The target is a DUF4440 domain-containing protein from Microbulbifer.

Target sequence: MRAITLSLLLVLAAAQSRADDREELQKLLHHFIDNAASNAEAHQRFWAEDLIYTSSAGKRFGKEQIMQGMEKGADEPMTVSYAAEDVDIRLLGDTAVVAFKLVANDSDKGEKNYYFNTGTFVKRQGDWYVLAWQATQIPEEGSKPKN

Starting minibinder sequence: QSSSSSYDADEIYNRLLEILANYNNPDELREKLYDFAREYTGDEKLTERYVEKAFRIIERIANTGYSEEEKRRITAKALSGILFFSLLFGVSSQ

Predicted structure:
């Protein structure tokens, strides 16, 4: 190794910073999805204060509504567990677009349901938060492909 | 000061308390819960799923030793929760 230009060092540092952010976003998402059904603190950490949430039912709400809903539902036993699959993270500095397939496993019915989710994350004061979230139900996975 | 188009957890809970206190038979209860959930979900299949889960919860809590007032509060909390998770994550497939 002879000369590493200042420009090359800056490129390498930026690549490492993006890799660190990608790893942090992966951990944040999976931790949230693993705890979302039962843990109000997971929701408190995950959502930005200025969140715009759009549900698969076409309802719009923010963090305040989510936290109120977690309070009302906290005592109900879980019958559905969640997992994130096919996570795709697109970093744009202090903004990230995260797309994934949400798998909802309903142990009560022995069924799995699938949703495409896209979230816009922002890094604020060193921490990532969700600013925007869109969920869309995937057409019935229980039907065998006809084609 | 809730807007007519926004989700309000306290309003949902209180409306569910009202429904649970003011029905004469199971068929009336089903209709009230259906109309209530349809207003929020906007979807027939999600609404039918909600009502199915709601009756299982109501039956389970009816078999407890709680007072009738406490049964209504516990039930309204649980029904609020399953509506919330339906709106947040979705709950059914066809």
């Amino acid at each position: 190794m002879r000369a590493i230009t200042l420009s090359l060092l800056l490129v390498l540092a930026a690549a490492q910073s993006r890799a660190d952010d990608r790893e942090e976003l992966q951990k944040l998402l999976h931790h949230f999805i693993d705890n979302a059904a039962s843990n109000a603190e997971a929701h408190q950490r995950f959502w930005a204060e200025d969140l715009i949430y759009t549900s698969s039912a076409g309802k719009r709400f923010g963090k305040e509504q989510i936290m109120q809903g977690m309070e009302k539902g906290a005592d109900e036993p879980m019958t559905v567990s969640y997992a994130a699959e096919d996570v795709d993270i697109r970093l744009l500095g202090d903004t990230a677009v995260v797309a994934f397939k949400l798998v909802a496993n309903d142990s009560d019915k022995g069924e799995k349901n699938y949703y495409f989710n896209t979230g816009t994350f922002v890094k604020r004061q060193g921490d990532w938060y969700v600013l925007a979230w869109q969920a869309t139900q995937i057409p019935e996975e229980g039907s065998k492909p006809k084609n | 000061q809730s807007s007519s188009s926004s989700y309000d957890a306290d309003e949902i809970y209180n409306r569910l308390l009202e429904i649970l206190a003011n029905y004469n038979n199971p068929d009336e209860l089903r209709e009230k819960l259906y109309d209530f959930a349809r207003e929020y979900t906007g979807d027939e299949k999600l609404t039918e799923r909600y009502v199915e889960k709601a009756f299982r919860i109501i039956e389970r809590i009816a078999n407890t030793g709680y007072s009738e007032e406490e049964k209504r509060r516990i039930t309204a909390k649980a029904l609020s929760g399953i509506l919330f998770f339906s709106l947040l994550f979705g709950v059914s497939s066809q």

Every structure and outcome here comes from computer prediction, and none is a laboratory measurement.

## Design 1

What does A9Q/F89R do to the starting binder, the first baseline? Binder A9 rests against target Q68 and K72, and binder F89 against target A36 and L102.

Result: This is a much poorer predicted binder, with no reliable pose. Arginine may fit badly among nonpolar neighbors, but either substitution could be responsible.

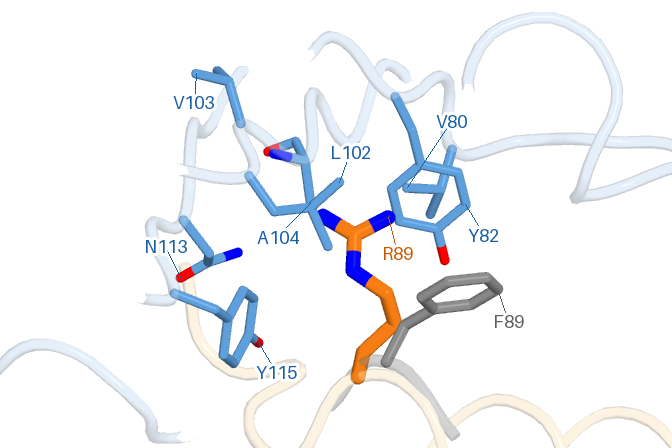
F89R overlaid on the earlier pose near target Y82, L102 and Y115, with the old side chain gray, the new one orange and target residues blue. The close-ups each come from a single predicted structure, whose polar contacts are dashed; a bond that most other predictions lack is treated as absent in the text.

## Design 2

How does L87N/V91Y fare? Binder L87 hydrogen-bonds through the backbone to target S55, while binder V91 grazes target N113 and Y115.

Result: The pair makes a poorer predicted binder whose placement is uncertain. Lost hydrophobic surface at 87 or added bulk at 91 could explain it.

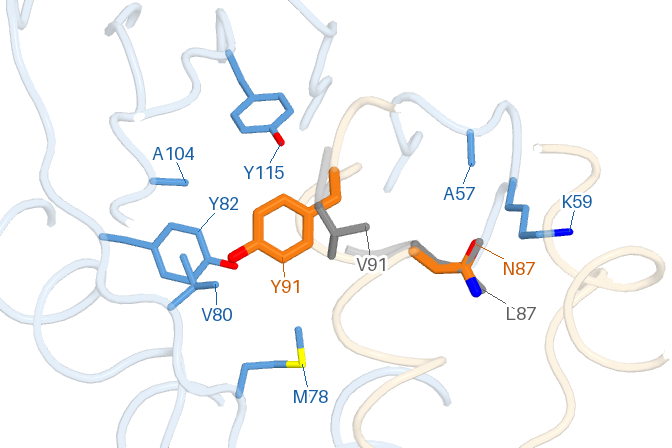
L87N/V91Y with target A57, K59, Y82 and Y115.

## Design 3

What happens with K53R? Binder K53 lies at the fringe of target V80 and D106.

Result: Predicted binding is about the same, and the baseline stays. The arginine only brushes target E76 and P77, so one peripheral positive side chain seems as good as the other.

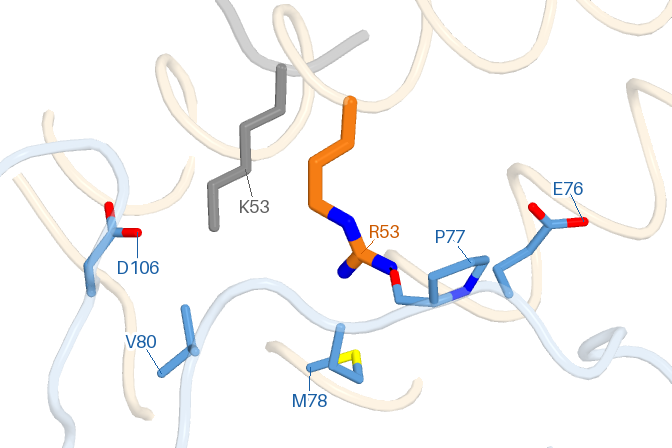
K53R with target E76, P77, V80 and D106.

## Design 4

What is the effect of G90D? Binder G90, just past helix 4, makes a backbone hydrogen bond to target Y115.

Result: The design is a poorer predicted binder and has no dependable pose. The loop may need glycine's flexibility, or lack room for a charged side chain.

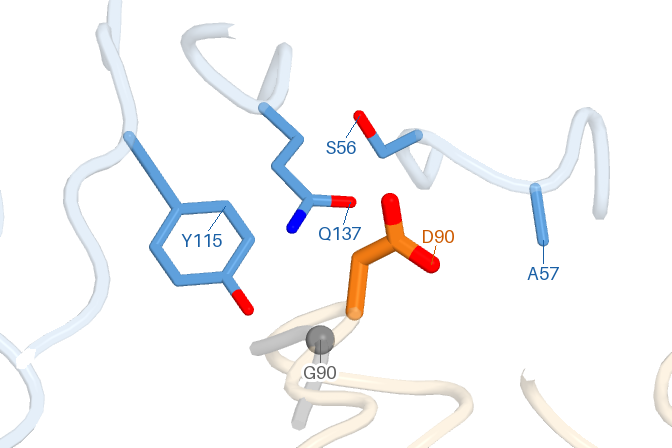
G90D with target S56, A57, Y115 and Q137.

## Design 5

Does D8E matter? Binder D8, in the loop before helix 1, makes only glancing contact with target Q68.

Result: A poorer predicted binder emerges, without a convincing pose. The contacts do not explain why so conservative a substitution hurts.

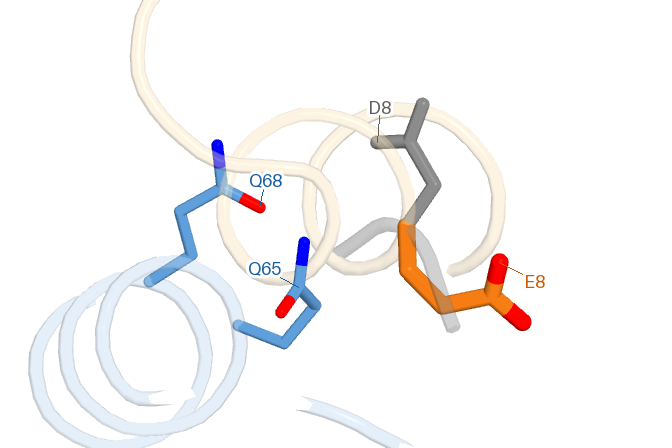
D8E overlaid on the earlier pose near target Q65 and Q68.

## Design 6

What comes of I57V/L87K? Binder I57, in helix 3, skims target E76, and binder L87 has its backbone bond to target S55.

Result: The combination is a much poorer predicted binder that cannot be placed reliably. Both polar replacements of L87 accompany losses, suggesting a hydrophobic preference, though neither is tested alone.

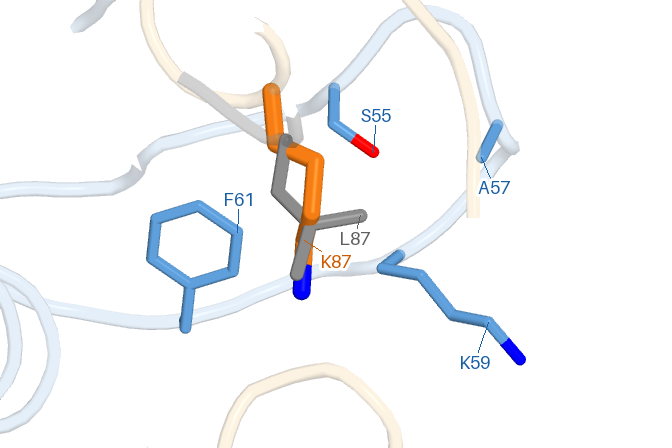
L87K with target S55, A57, K59 and F61.

## Design 7

How does F84W compare? Binder F84, in helix 4, sits against target I66, G69 and M70.

Result: Tryptophan gives a poorer predicted binder, and the pose is unresolved. Its larger ring may not fit so close to the target helix.

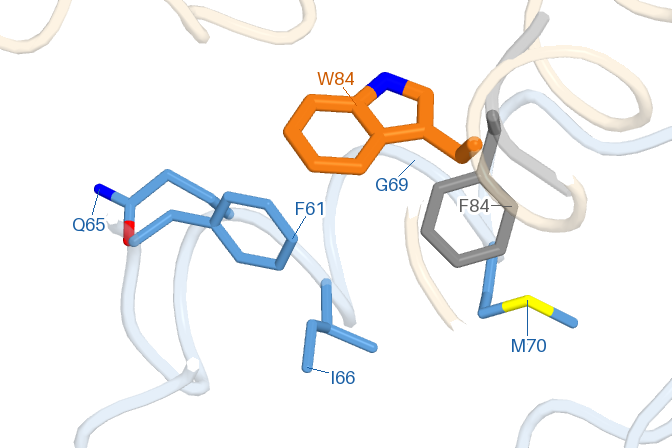
F84W with target F61, I66, G69 and M70.

## Design 8

What does Y7R/F85L change? Binder Y7 lies on target F61 and Q65, and binder F85 on target A37 and M70.

Result: This too is a poorer predicted binder with no trustworthy pose. Each substitution removes an aromatic ring from the interface, and either loss might matter.

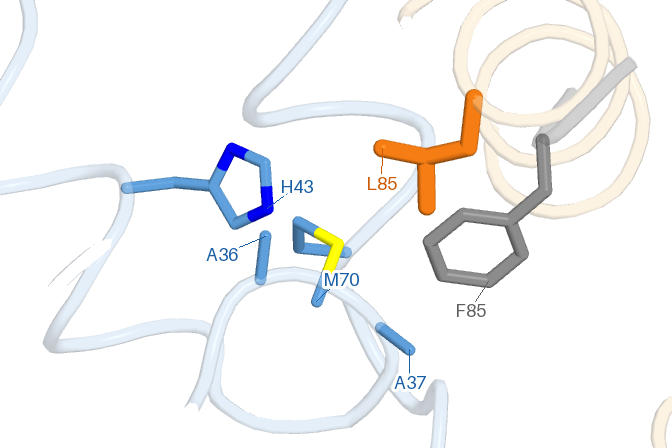
F85L with target A36, A37, H43 and M70.

## Design 9

Where does Y13E lead? Binder Y13, in helix 1, leans on target K72.

Result: It yields a much better predicted binder and becomes the baseline. The glutamate still lies against target K72 and adds a salt bridge, so charge pairing probably drives the gain. Meanwhile, binder F84 trades target M70 for F61, and binder A9 loses target Q68.

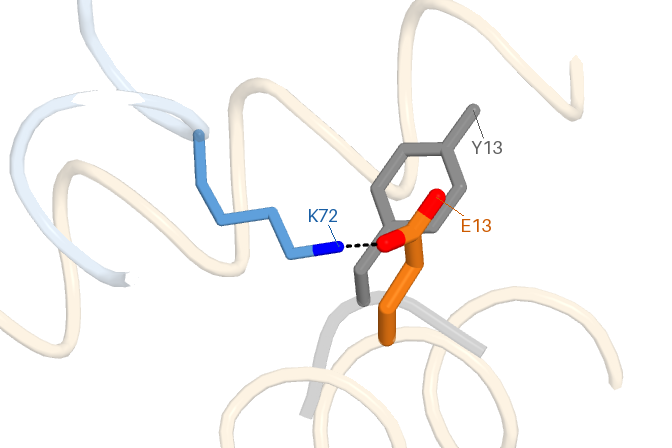
Y13E with target K72.

## Design 10

With E13 in place, what does A9S/I57F do? Binder A9 contacts target K72, and binder I57 now rests on target E76.

Result: The design is a poorer predicted binder. Both contacts persist, and the serine adds a hydrogen bond to target Q68. However, binder A78 leaves target E76 and binder F89 leaves target F32, which may outweigh the new bond.

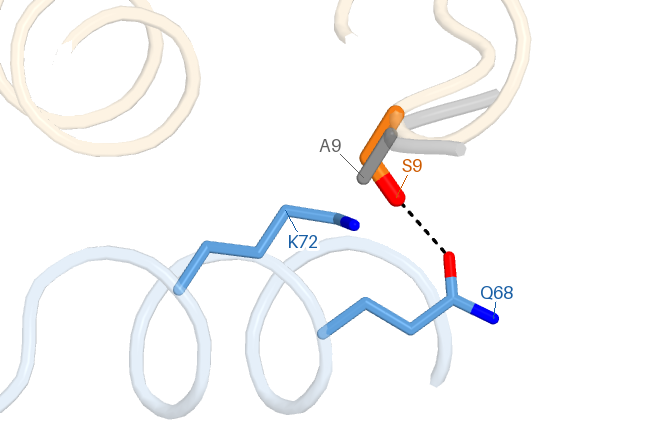
A9S with target Q68 and K72.

## Design 11

What follows from Y7D/R49A? Binder Y7 covers target F61 and Q65, while binder R49 only just reaches target D106 in this baseline.

Result: Together they produce a poorer predicted binder. Neither new residue keeps a steady target contact. Losing the tyrosine's packing is a plausible cause, though R49A may contribute.

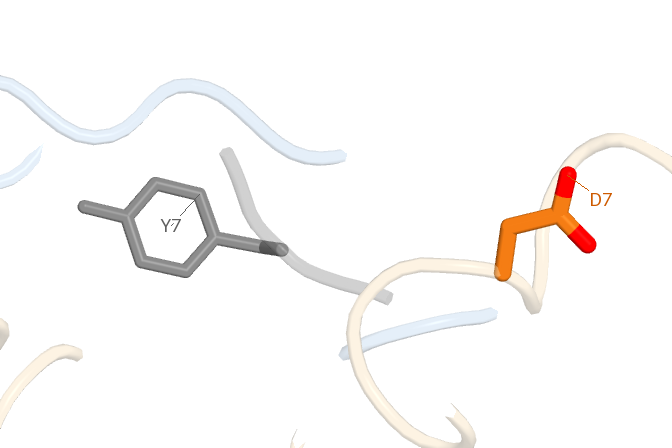
Y7D, with the old binder overlaid on the new pose and no target residue close enough to draw.

## Design 12

Does V91I make a difference? Binder V91 now nestles against target A104 and Y115.

Result: Isoleucine makes a poorer predicted binder. It only grazes target V80, Y82 and Y115, and binder F89 loses target L102. The extra carbon may push the loop out of position.

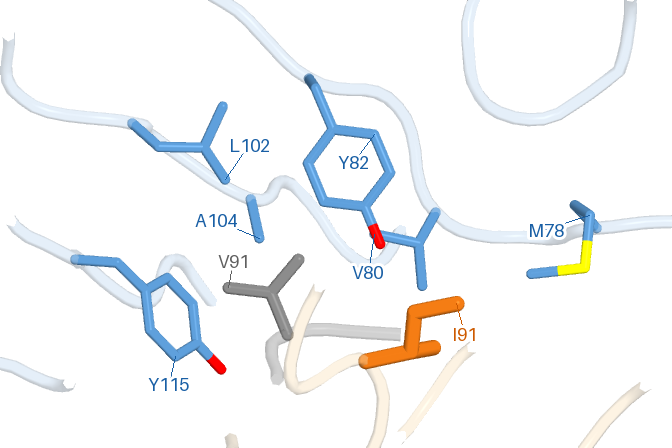
V91I with target V80, Y82, L102, A104 and Y115.

## Design 13

How does I74R/L88M turn out? Binder I74 has no lasting target contact. Binder L88 sits against target Y53, F61 and I66, with a backbone hydrogen bond to Y53.

Result: This much better predicted binder becomes the baseline. Binder R74 also lacks a steady contact, while M88 keeps the hydrogen bond and packs against target H43, W47, Y53 and I66. Flexible methionine may fill this aromatic pocket better, but the two substitutions are never separated.

Elsewhere, binder Y40 and L87 regain backbone bonds to target K59 and S55, respectively, and binder S80 meets target K72. Binder F89 moves off target F32, A36 and L102.

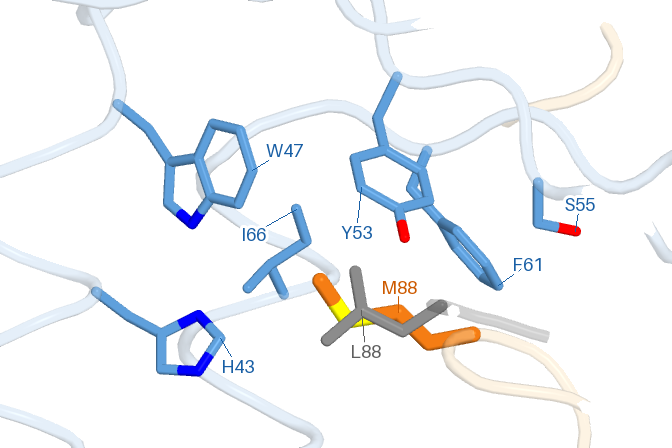
L88M with target H43, W47, Y53, F61 and I66.

## Design 14

What does S80V/S93G do to this baseline? Binder S80 touches target K72, and binder S93, in the tail, has no consistent contact.

Result: The outcome is a much poorer predicted binder. The valine still meets target K72, and the glycine brushes target V80 and Y82. New contacts include a salt bridge from binder K45 to target E140, but binder Y7, Y40 and K77 lose their links to target Q65, K59 and E71, respectively. The binder may have shifted, through either substitution.

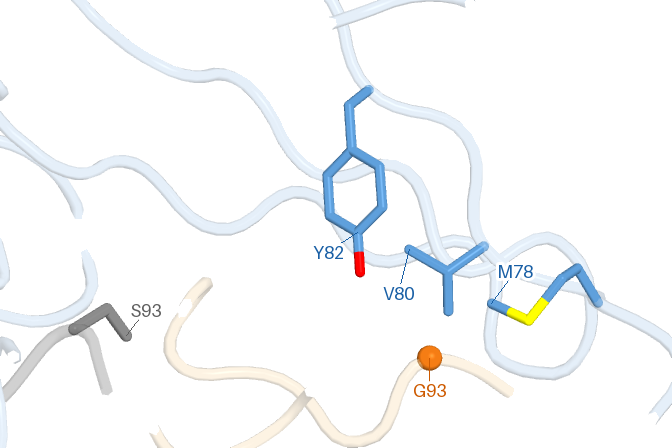
S93G near target M78, V80 and Y82, with the old binder overlaid on the new pose.

## Design 15

And A9P? Binder A9, at the start of helix 1, lies against target Q68 and K72.

Result: Proline gives a poorer predicted binder. It keeps those contacts and adds target Q65, but binder Y40 loses its bond to target K59 and binder S80 leaves target K72. Like the glutamine and serine tried here in pairs, it may be too large for alanine's spot.

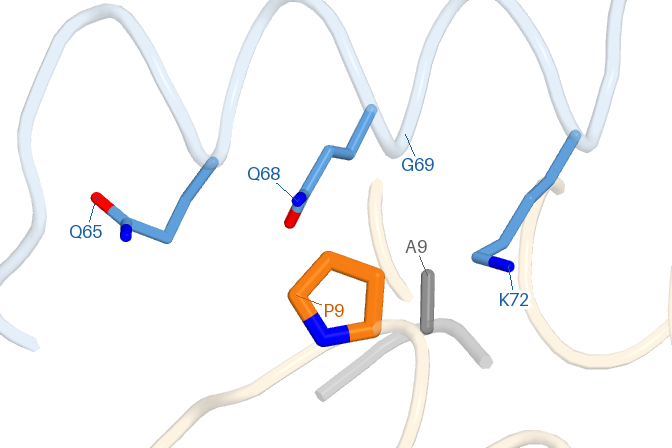
A9P with target Q65, Q68, G69 and K72.

## Design 16

What about F84L/F85M? Binder F84 packs against target F61, I66 and G69, and binder F85 against target G73 and M78.

Result: The design is a poorer predicted binder. The leucine keeps the same partners, while the methionine moves to target M70. Binder S93 gains backbone bonds to target T79 and V80, but the bond from binder Y40 to target K59 and the salt bridge from binder K77 to target E71 disappear. One or both rings may help seat helix 4.

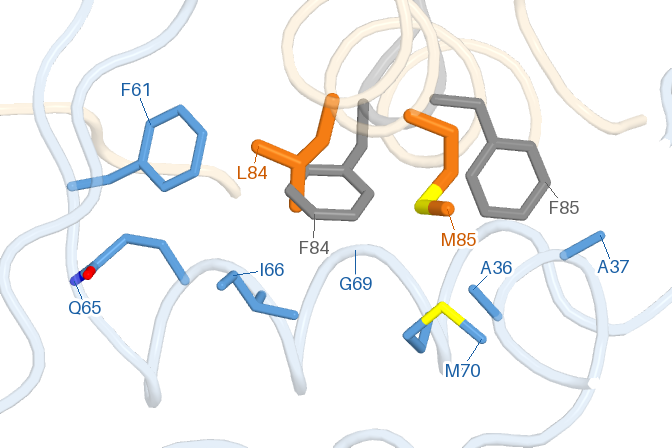
F84L/F85M with target A37, F61, I66, G69 and M70.

## The final design

Design 13 is the best overall, carrying Y13E/I74R/L88M. It is a much better predicted binder than the start, with a confidently modelled interface.

Final sequence: QSSSSSYDADEIENRLLEILANYNNPDELREKLYDFAREYTGDEKLTERYVEKAFRIIERIANTGYSEEEKRRRTAKALSGILFFSLMFGVSSQ

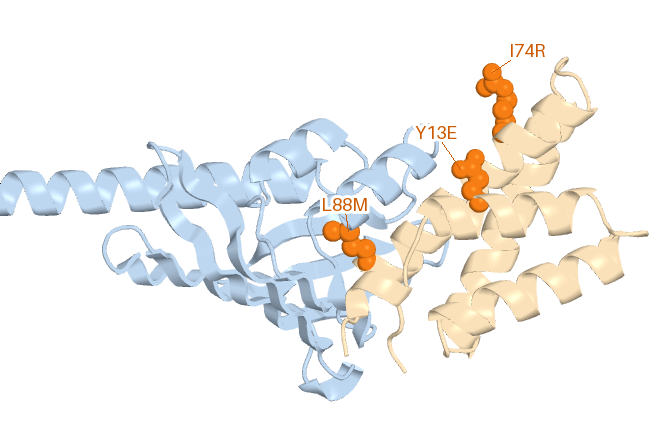
The final complex, with the target pale blue, the binder pale orange and the side chains that differ from the start as orange spheres.

## What does this target want?

The predictions favor a hydrophobic core around the end of binder helix 4. This means phenylalanine at 84 against target F61, I66 and G69, and probably at 85 and 89 too, with leucine at 87. Methionine at 88, tested only with R74, reaches target H43, W47 and Y53. Binder Y40, L87, M88 and G90 add backbone hydrogen bonds.

Around that core, the predictions favor complementary charge, most clearly glutamate at 13, which joins binder D10 in pairing with target K72. Binder R49, R56 and R60 meet target D106, D108 and E76, respectively, while binder E52 pairs with target K109 and binder K77 with target E71. Tyrosine at 7 appears worth keeping.

The predictions disfavor enlarging binder D8, A9, F84, G90 or V91. With less certainty, they also argue against polar side chains at 87 and charge at 89.